The starting design was a 75-residue helical minibinder with no reliably predicted position on its target, a DinB family protein from Streptomyces. All structures and binding effects described here were computed, not measured.

Starting design: MDKRELLNKWWRIFRLLLKVGEDVDDFVEFYFNFKYGDDDFSEEEMKERSDKLQEKIEKLKKHFSSEEIKKILEE

Target: MSLTSVRCERCGFTSEAFHRREVPAVLRACAGQWRTILDDPHLSRQKTGPLGWSPLEYGCHARDMCVLFHRRLIAMLRLPPVRRSREPGRKRSEPDLLTRYSEEDPRQVAPELGWAAESLACRFETFTSADWGGRDPRSGAPGLSVELCTEHFIHDLVHDLSEVARLKAP

The two are predicted to dock like this:
Amino acid sequence: MSLTSVRCERCGFTSEAFHRREVPAVLRACAGQWRTILDDPHLSRQKTGPLGWSPLEYGCHARDMCVLFHRRLIAMLRLPPVRRSREPGRKRSEPDLLTRYSEEDPRQVAPELGWAAESLACRFETFTSADWGGRDPRSGAPGLSVELCTEHFIHDLVHDLSEVARLKAP
Amino acid sequence: MDKRELLNKWWRIFRLLLKVGEDVDDFVEFYFNFKYGDDDFSEEEMKERSDKLQEKIEKLKKHFSSEEIKKILEE
Repeated sequence: MSLTSVRCERCGFTSEAFHRREVPAVLRACAGQWRTILDDPHLSRQKTGPLGWSPLEYGCHARDMCVLFHRRLIAMLRLPPVRRSREPGRKRSEPDLLTRYSEEDPRQVAPELGWAAESLACRFETFTSADWGGRDPRSGAPGLSVELCTEHFIHDLVHDLSEVARLKAP
Repeated sequence: MDKRELLNKWWRIFRLLLKVGEDVDDFVEFYFNFKYGDDDFSEEEMKERSDKLQEKIEKLKKHFSSEEIKKILEE
């Protein structure tokens, strides 16, 4: 009986194509493709994607996925925080991810995405086998390993890039 | 210098720093916390980050000439 893989009907992603060793390369490849898309002077602002998003909005989302996933990794692995909080009960504003993406400047989004992706790629390059087996202690189901979460994250990035590539095809 | 040009300059600098093994996570986190409005940063915190970044830039001189670094900063 084969219980091994579910193939994404839109982008073709399967768990069998996921290899944790390749994650930094995939992040960098995605960031490069996004840089090309967002630096295009003819970038469409039309909201024709499956989510009702323009290519710019998908790019903003990809950037924010990288930022938020990096924060999640730090929490899951109890890594030193990149920023030290000085105040108990500090006000921690959640990013407003889905508001105002259409108003952002693609020339700012492109380098921001590059920073987020590269920082995250470098983080993954430091991972040991133990890090990949780490788990979210807040989960009610201990089956959510860093590796599984990373697979879903990579799928989301590849999926969105595939959707945008579909919008640019003649 | 407009904000887009500054961000692109820092992007190139961060790539060089990462290439020579320097960690830039503090600067990336700082930028996004500021962008998202998560924290107000004091003048002391901004100076501390600037000083650490400058120290890392000085380390680039072991790998790149001063003219190469200046060219990147002025592009």

The first variant changed the binder's arginine 4 to isoleucine in helix 1 and aspartate 25 to glutamate in helix 2. Neither residue had contacts that could be assigned. The predicted effect was neutral and the placement remained uncertain, so the starting design stayed the running best.

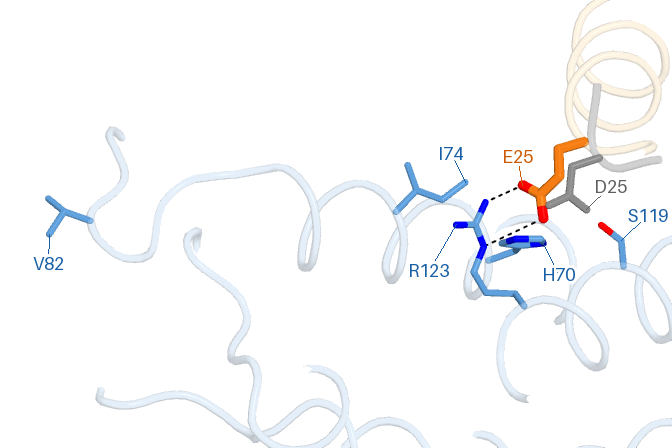
Aspartate 25 (gray) to glutamate (orange), with the target's His70, Ile74, Val82, Ser119 and Arg123 in blue. Dashes in these pictures mark polar contacts in a single prediction; some don't hold up in repeat predictions, and the text doesn't count them.

Asparagine 33 to aspartate, in helix 2, was combined with glycine 37 to aspartate and aspartate 39 to glutamate in the following loop. This variant came out behind in the prediction. With the binder still unplaced, no contacts could explain why.

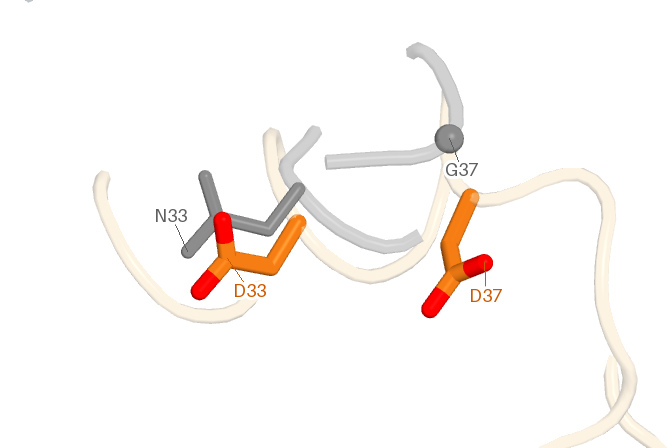
Asparagine 33 and glycine 37 to aspartate, with the old binder overlaid on the new pose.

Tryptophan 11 to methionine, in helix 1, came with asparagine 33 to glutamine. The prediction was essentially unchanged, and the binder again found no definite site.

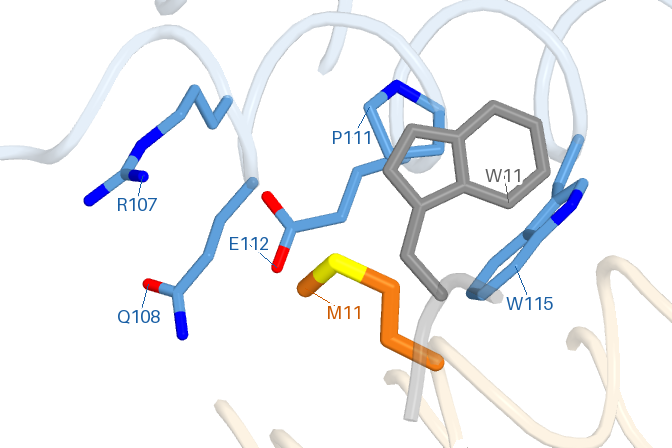
Tryptophan 11 to methionine near the target's Gln108, Glu112 and Trp115, with the old binder overlaid on the new pose.

Tryptophan 11 to serine was then tried with aspartate 25 to alanine and asparagine 33 to alanine. The predicted effect was positive, and this became the running best. The binder now had a defined position, with its Ser11 hydrogen-bonded to the target's Gln108 and resting against Trp115. Its Ala33 grazed the target's Arg71 and Arg92, while Ala25 made no consistent contact. Smaller side chains may have let the helices approach, though no single edit could be credited.

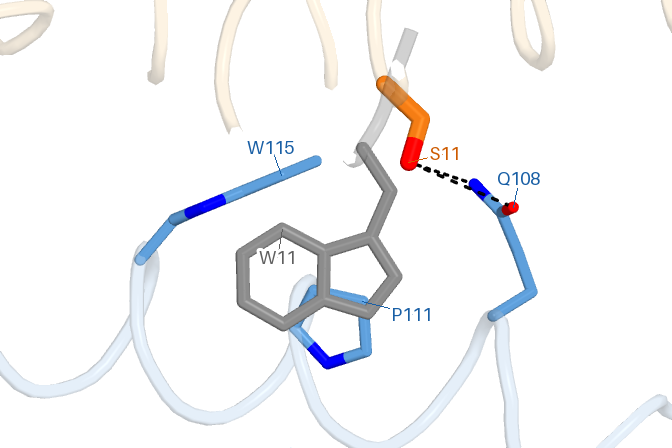
Tryptophan 11 to serine beside the target's Gln108, Pro111 and Trp115, with the old binder overlaid on the new pose.

Phenylalanine 41 to valine altered a loop residue that only brushed the target's Arg83. The variant came out ahead in the prediction and was kept. Valine touched Arg83 just as lightly, but the binder's Glu29 now lay against that arginine and its Asp40 backbone hydrogen-bonded to it. Binder Tyr36 also met target Arg71. The smaller residue probably helped its neighbors settle.

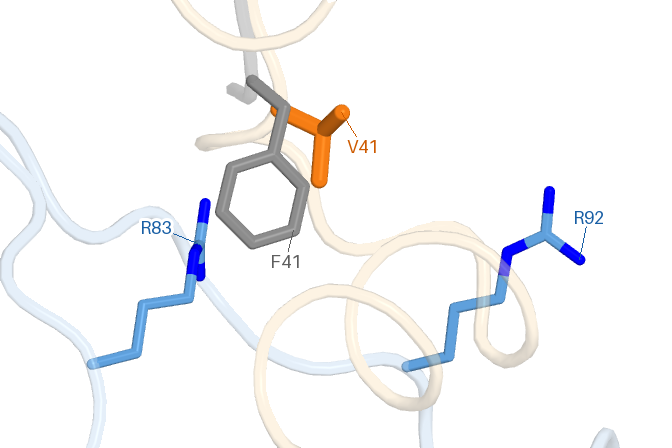
Phenylalanine 41 to valine, with the target's Arg83 and Arg92.

Aspartate 39 to glutamate lengthened a loop side chain in faint contact with the target's Arg90. Its predicted effect was negative. Glutamate packed against Arg90, and some contacts formed elsewhere, but binder Ser11 lost its hydrogen bond to target Gln108, and binder Glu29 and Phe30 stopped packing against target Arg83. Those losses may have outweighed the gains.

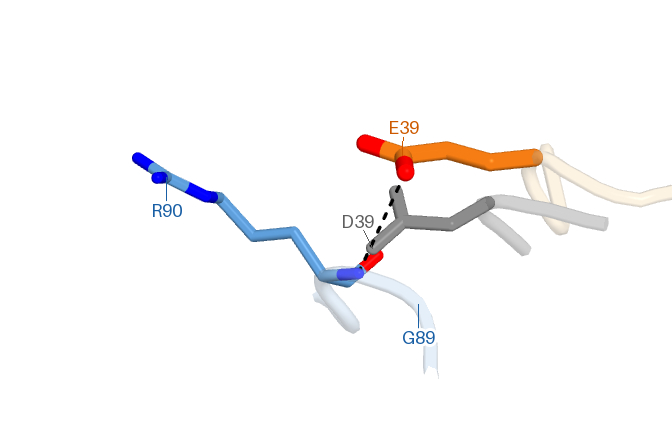
Aspartate 39 to glutamate beside the target's Gly89 and Arg90.

The next variant combined arginine 4 to lysine, phenylalanine 14 to isoleucine and tyrosine 31 to glutamate. Arg4 had no stable partner, while Phe14 in helix 1 and Tyr31 in helix 2 both leaned on the target's Trp115. Tyr31 also hydrogen-bonded to the target's Gln108 and Glu112. The variant fell far behind in the prediction and could no longer be placed reliably. Losing two aromatic rings and putting an acid near Glu112 were plausible causes, but their effects could not be separated.

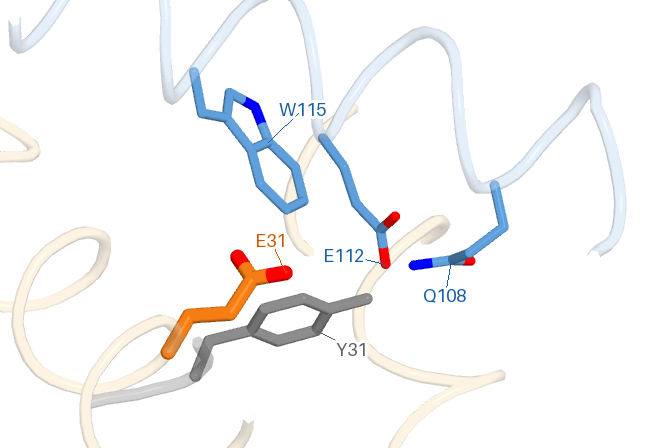
Tyrosine 31 to glutamate, overlaid on the earlier pose, with the target's Gln108, Glu112 and Trp115.

Alanine 33, lightly touching the target's Arg71 and Arg83, was changed to tryptophan. The predicted effect was strongly negative. The ring lay against target Arg83 and Arg86, but the binder shifted: its Glu29 lost a salt bridge to Arg71, and both Glu29 and Phe30 lost their packing against Arg83. There was apparently too little room for such bulk in the earlier arrangement.

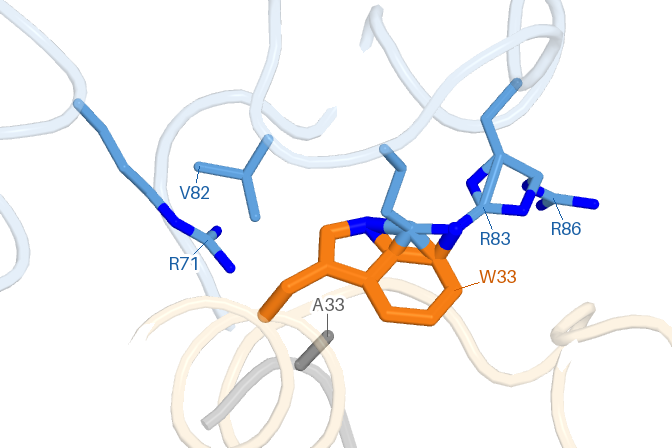
Alanine 33 to tryptophan among the target's Arg71, Val82, Arg83 and Arg86.

Phenylalanine 30 to glutamine replaced a helix 2 ring that rested on the target's Arg83. This came out behind in the prediction. Glutamine hardly reached Arg83, the binder moved, and its Asp40 and Glu45 lost their salt bridges to that residue. Aromatic faces pair well with arginine, so the ring may have held Arg83 in place for the acids.

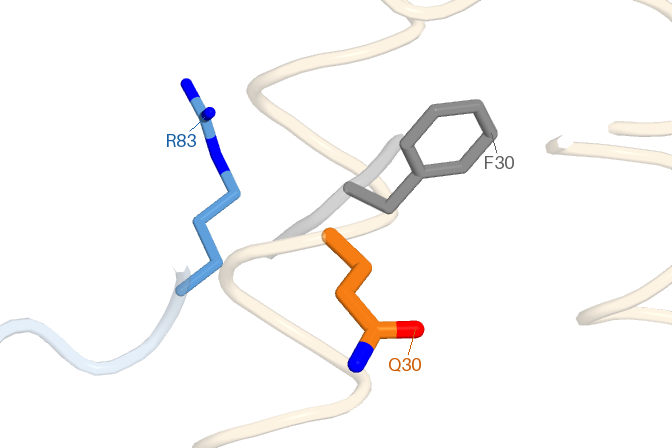
Phenylalanine 30 to glutamine beside the target's Arg83.

Leucine 7 to isoleucine, in helix 1, accompanied the reversal of valine 41 to phenylalanine. The old residues skimmed the target's Gln108 and Arg83, respectively. Together the edits had a negative predicted effect. Each new side chain packed more fully against its partner, yet the binder shifted, its Ser11 and Tyr31 lost hydrogen bonds to Gln108, and its Phe30 lost packing against Arg83. This fitted the earlier preference for valine at 41, although isoleucine may have contributed.

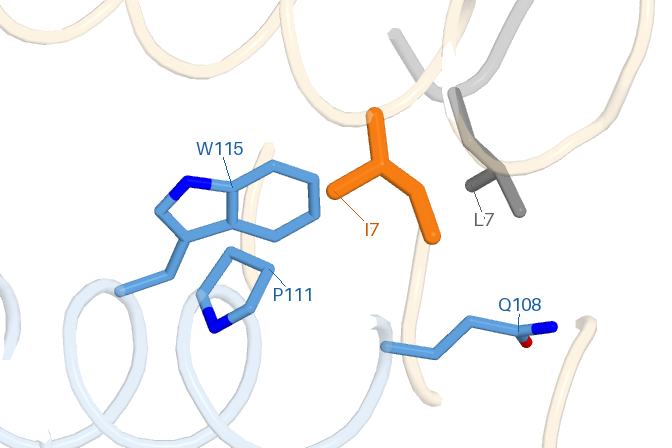
Leucine 7 to isoleucine near the target's Gln108, Pro111 and Trp115, with the old binder overlaid on the new pose.

Aspartate 26 to asparagine removed a helix 2 charge at the fringe of the target's Val82, Arg83 and Arg84. The prediction put this variant behind. Asparagine made no lasting contact, suggesting that the acid's attraction to this arginine-rich loop mattered even without a salt bridge.

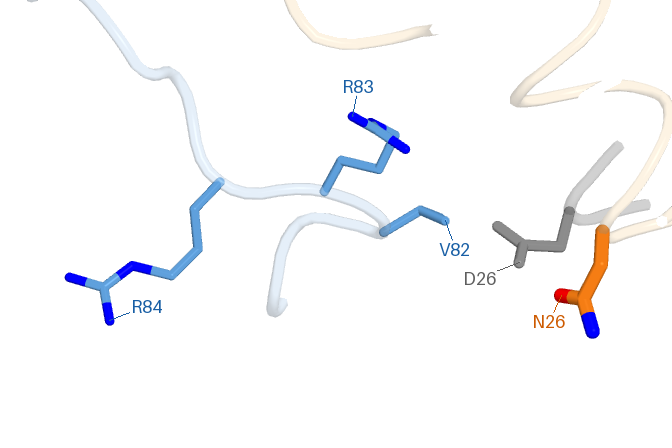
Aspartate 26 to asparagine, with the target's Val82, Arg83 and Arg84.

Tyrosine 36 to phenylalanine removed a hydroxyl from helix 2. The tyrosine had hydrogen-bonded to the target's Asp64 and nestled against Asp64, Val67 and Arg71, while its backbone bonded to Arg92. The predicted effect was large and negative, leaving no dependable placement. Because the ring remained, the hydroxyl's bond to Asp64 was probably an anchor.

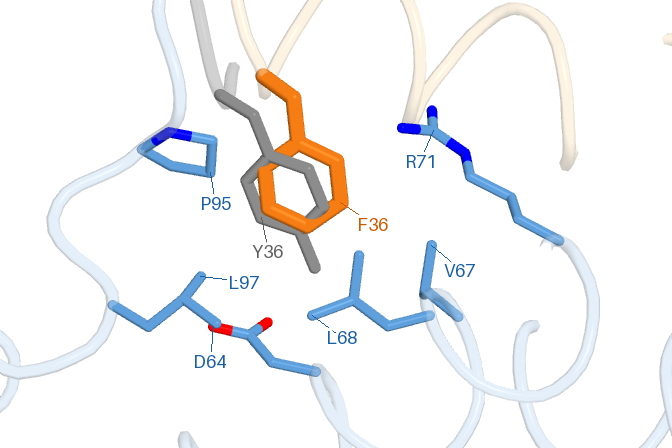
Tyrosine 36 to phenylalanine, with target residues including Asp64, Val67 and Arg71.

Glutamate 29 to lysine reversed the charge of a helix 2 residue that formed a salt bridge with the target's Arg71 and lay against Val82 and Arg83. The variant came out far behind in the prediction, its position now uncertain. The surrounding target arginines likely repelled the lysine.

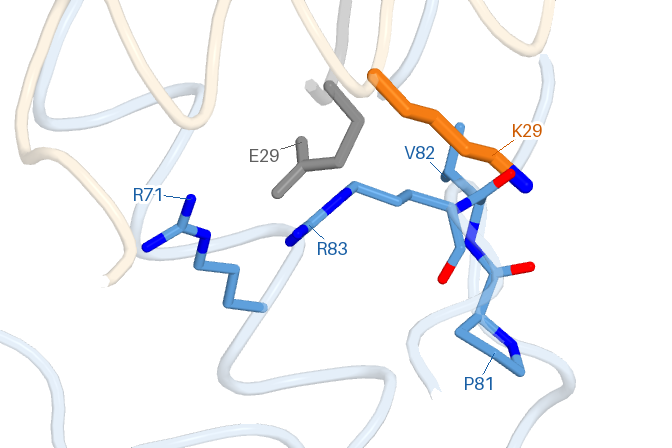
Glutamate 29 to lysine, overlaid on the earlier pose, with the target's Arg71, Val82 and Arg83.

Glutamate 29 to aspartate shortened that same side chain, and came with glycine 37 to aspartate, at a loop position just touching the target's Arg92. The predicted effect was positive, and both edits entered the running best. Asp29 kept the packing against target Val82 and Arg83 and formed salt bridges with Arg83 and Arg92 instead of Arg71. Asp37 had no regular partner. The new bridges or the added negative charge may have outweighed contacts lost by binder Tyr36 and Asp40, but neither edit was tested alone.

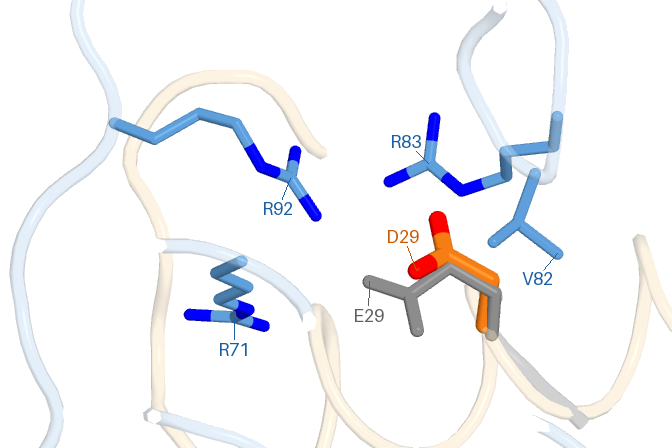
Glutamate 29 to aspartate among the target's Arg71, Val82, Arg83 and Arg92.

Glutamate 55 to lysine reversed a charge in helix 3 that had no persistent contact with the target. The variant came out level in the prediction and was not kept. Although binder Tyr36 regained its packing against target Arg71, lysine found no partner either, which probably explained the tolerance.

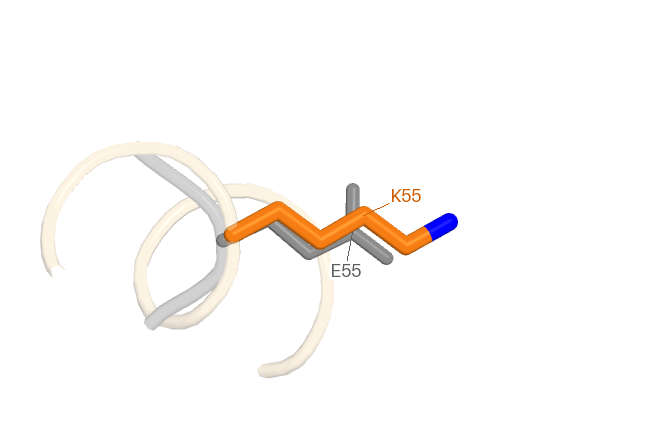
Glutamate 55 to lysine, with no target residue near enough to show.

Phenylalanine 32 to tryptophan was paired with aspartate 40 to glutamate. Phe32, in helix 2, sat among the target's Arg63, Val67, Glu112 and Ala116, while Asp40, in the loop, formed salt bridges with target Arg83 and Arg92. The predicted effect was sharply negative, and the binder lost its defined position. The larger ring may have overfilled its site, or the longer acid may have misaligned the bridges.

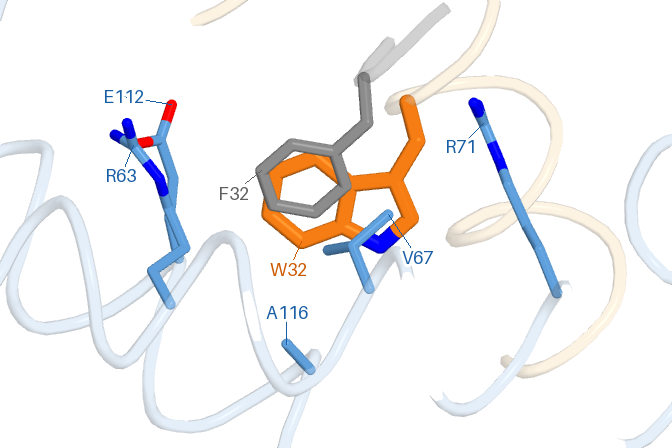
Phenylalanine 32 to tryptophan among the target's Arg63, Val67, Arg71, Glu112 and Ala116.

Phenylalanine 14 to leucine was combined with aspartate 39 to glutamate. Phe14 lay against the target's Trp115, and Asp39 by now held target Arg90 through a salt bridge and a backbone hydrogen bond. This variant came out ahead in the prediction and became the running best. Leu14 kept the Trp115 contact, and neighboring Arg15 gained one with target Pro111. Glu39 lay along target Arg90 and Lys91, bonding backbone to backbone with the latter. Since the same glutamate edit had been unfavorable alone, either leucine compensated for it or the altered surroundings suited it better.

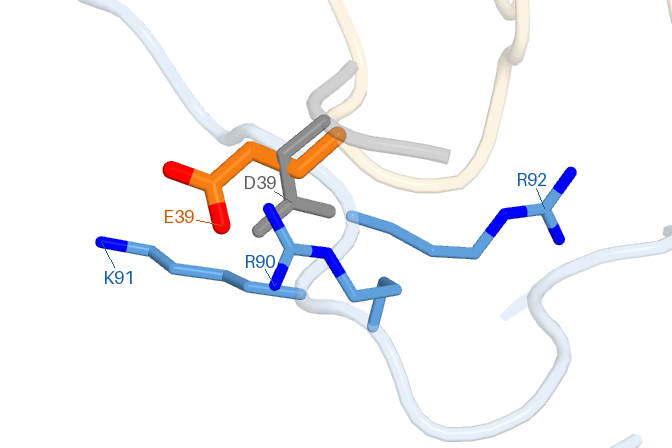
Aspartate 39 to glutamate beside the target's Arg90, Lys91 and Arg92.

That variant was the best overall, far ahead of the start in the prediction and with a confidently modelled interface. It carried Ser11, Leu14, Ala25, Asp29, Ala33, Asp37, Glu39 and Val41.

Final design: MDKRELLNKWSRILRLLLKVGEDVADFVDFYFAFKYDDEDVSEEEMKERSDKLQEKIEKLKKHFSSEEIKKILEE

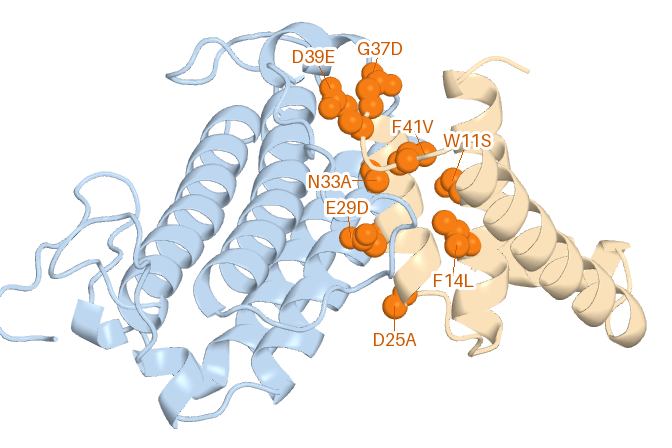
The final complex, with the target pale blue, the binder pale orange and side chains that differ from the start as orange spheres.

Against the target's helices, the predictions favored closely fitted rings on binder helix 2: Tyr36 with its hydroxyl on Asp64, Phe32 against Val67 and Ala116, and Tyr31 against Glu112 and Trp115. On helix 1, they favored designs with a small hydrogen-bonding residue at 11 for target Gln108, and hydrophobic residues at 14 and 18 for target Trp115.

Against the target's basic loop, they favored acids. Binder Asp29, Asp38, Asp40, Glu45 and Glu48 formed salt bridges among target Arg83, Arg86, Arg92 and nearby Arg71, with apparent support from an acid at binder position 26, a ring at 30 and compact residues at 33 and 41. The predictions argued against a positive charge at 29, a bulky ring at 33 and loss of the hydroxyl at 36. Less certainly, because those edits came in groups, they also disfavored an acid at 31 and larger side chains at 32 and 40.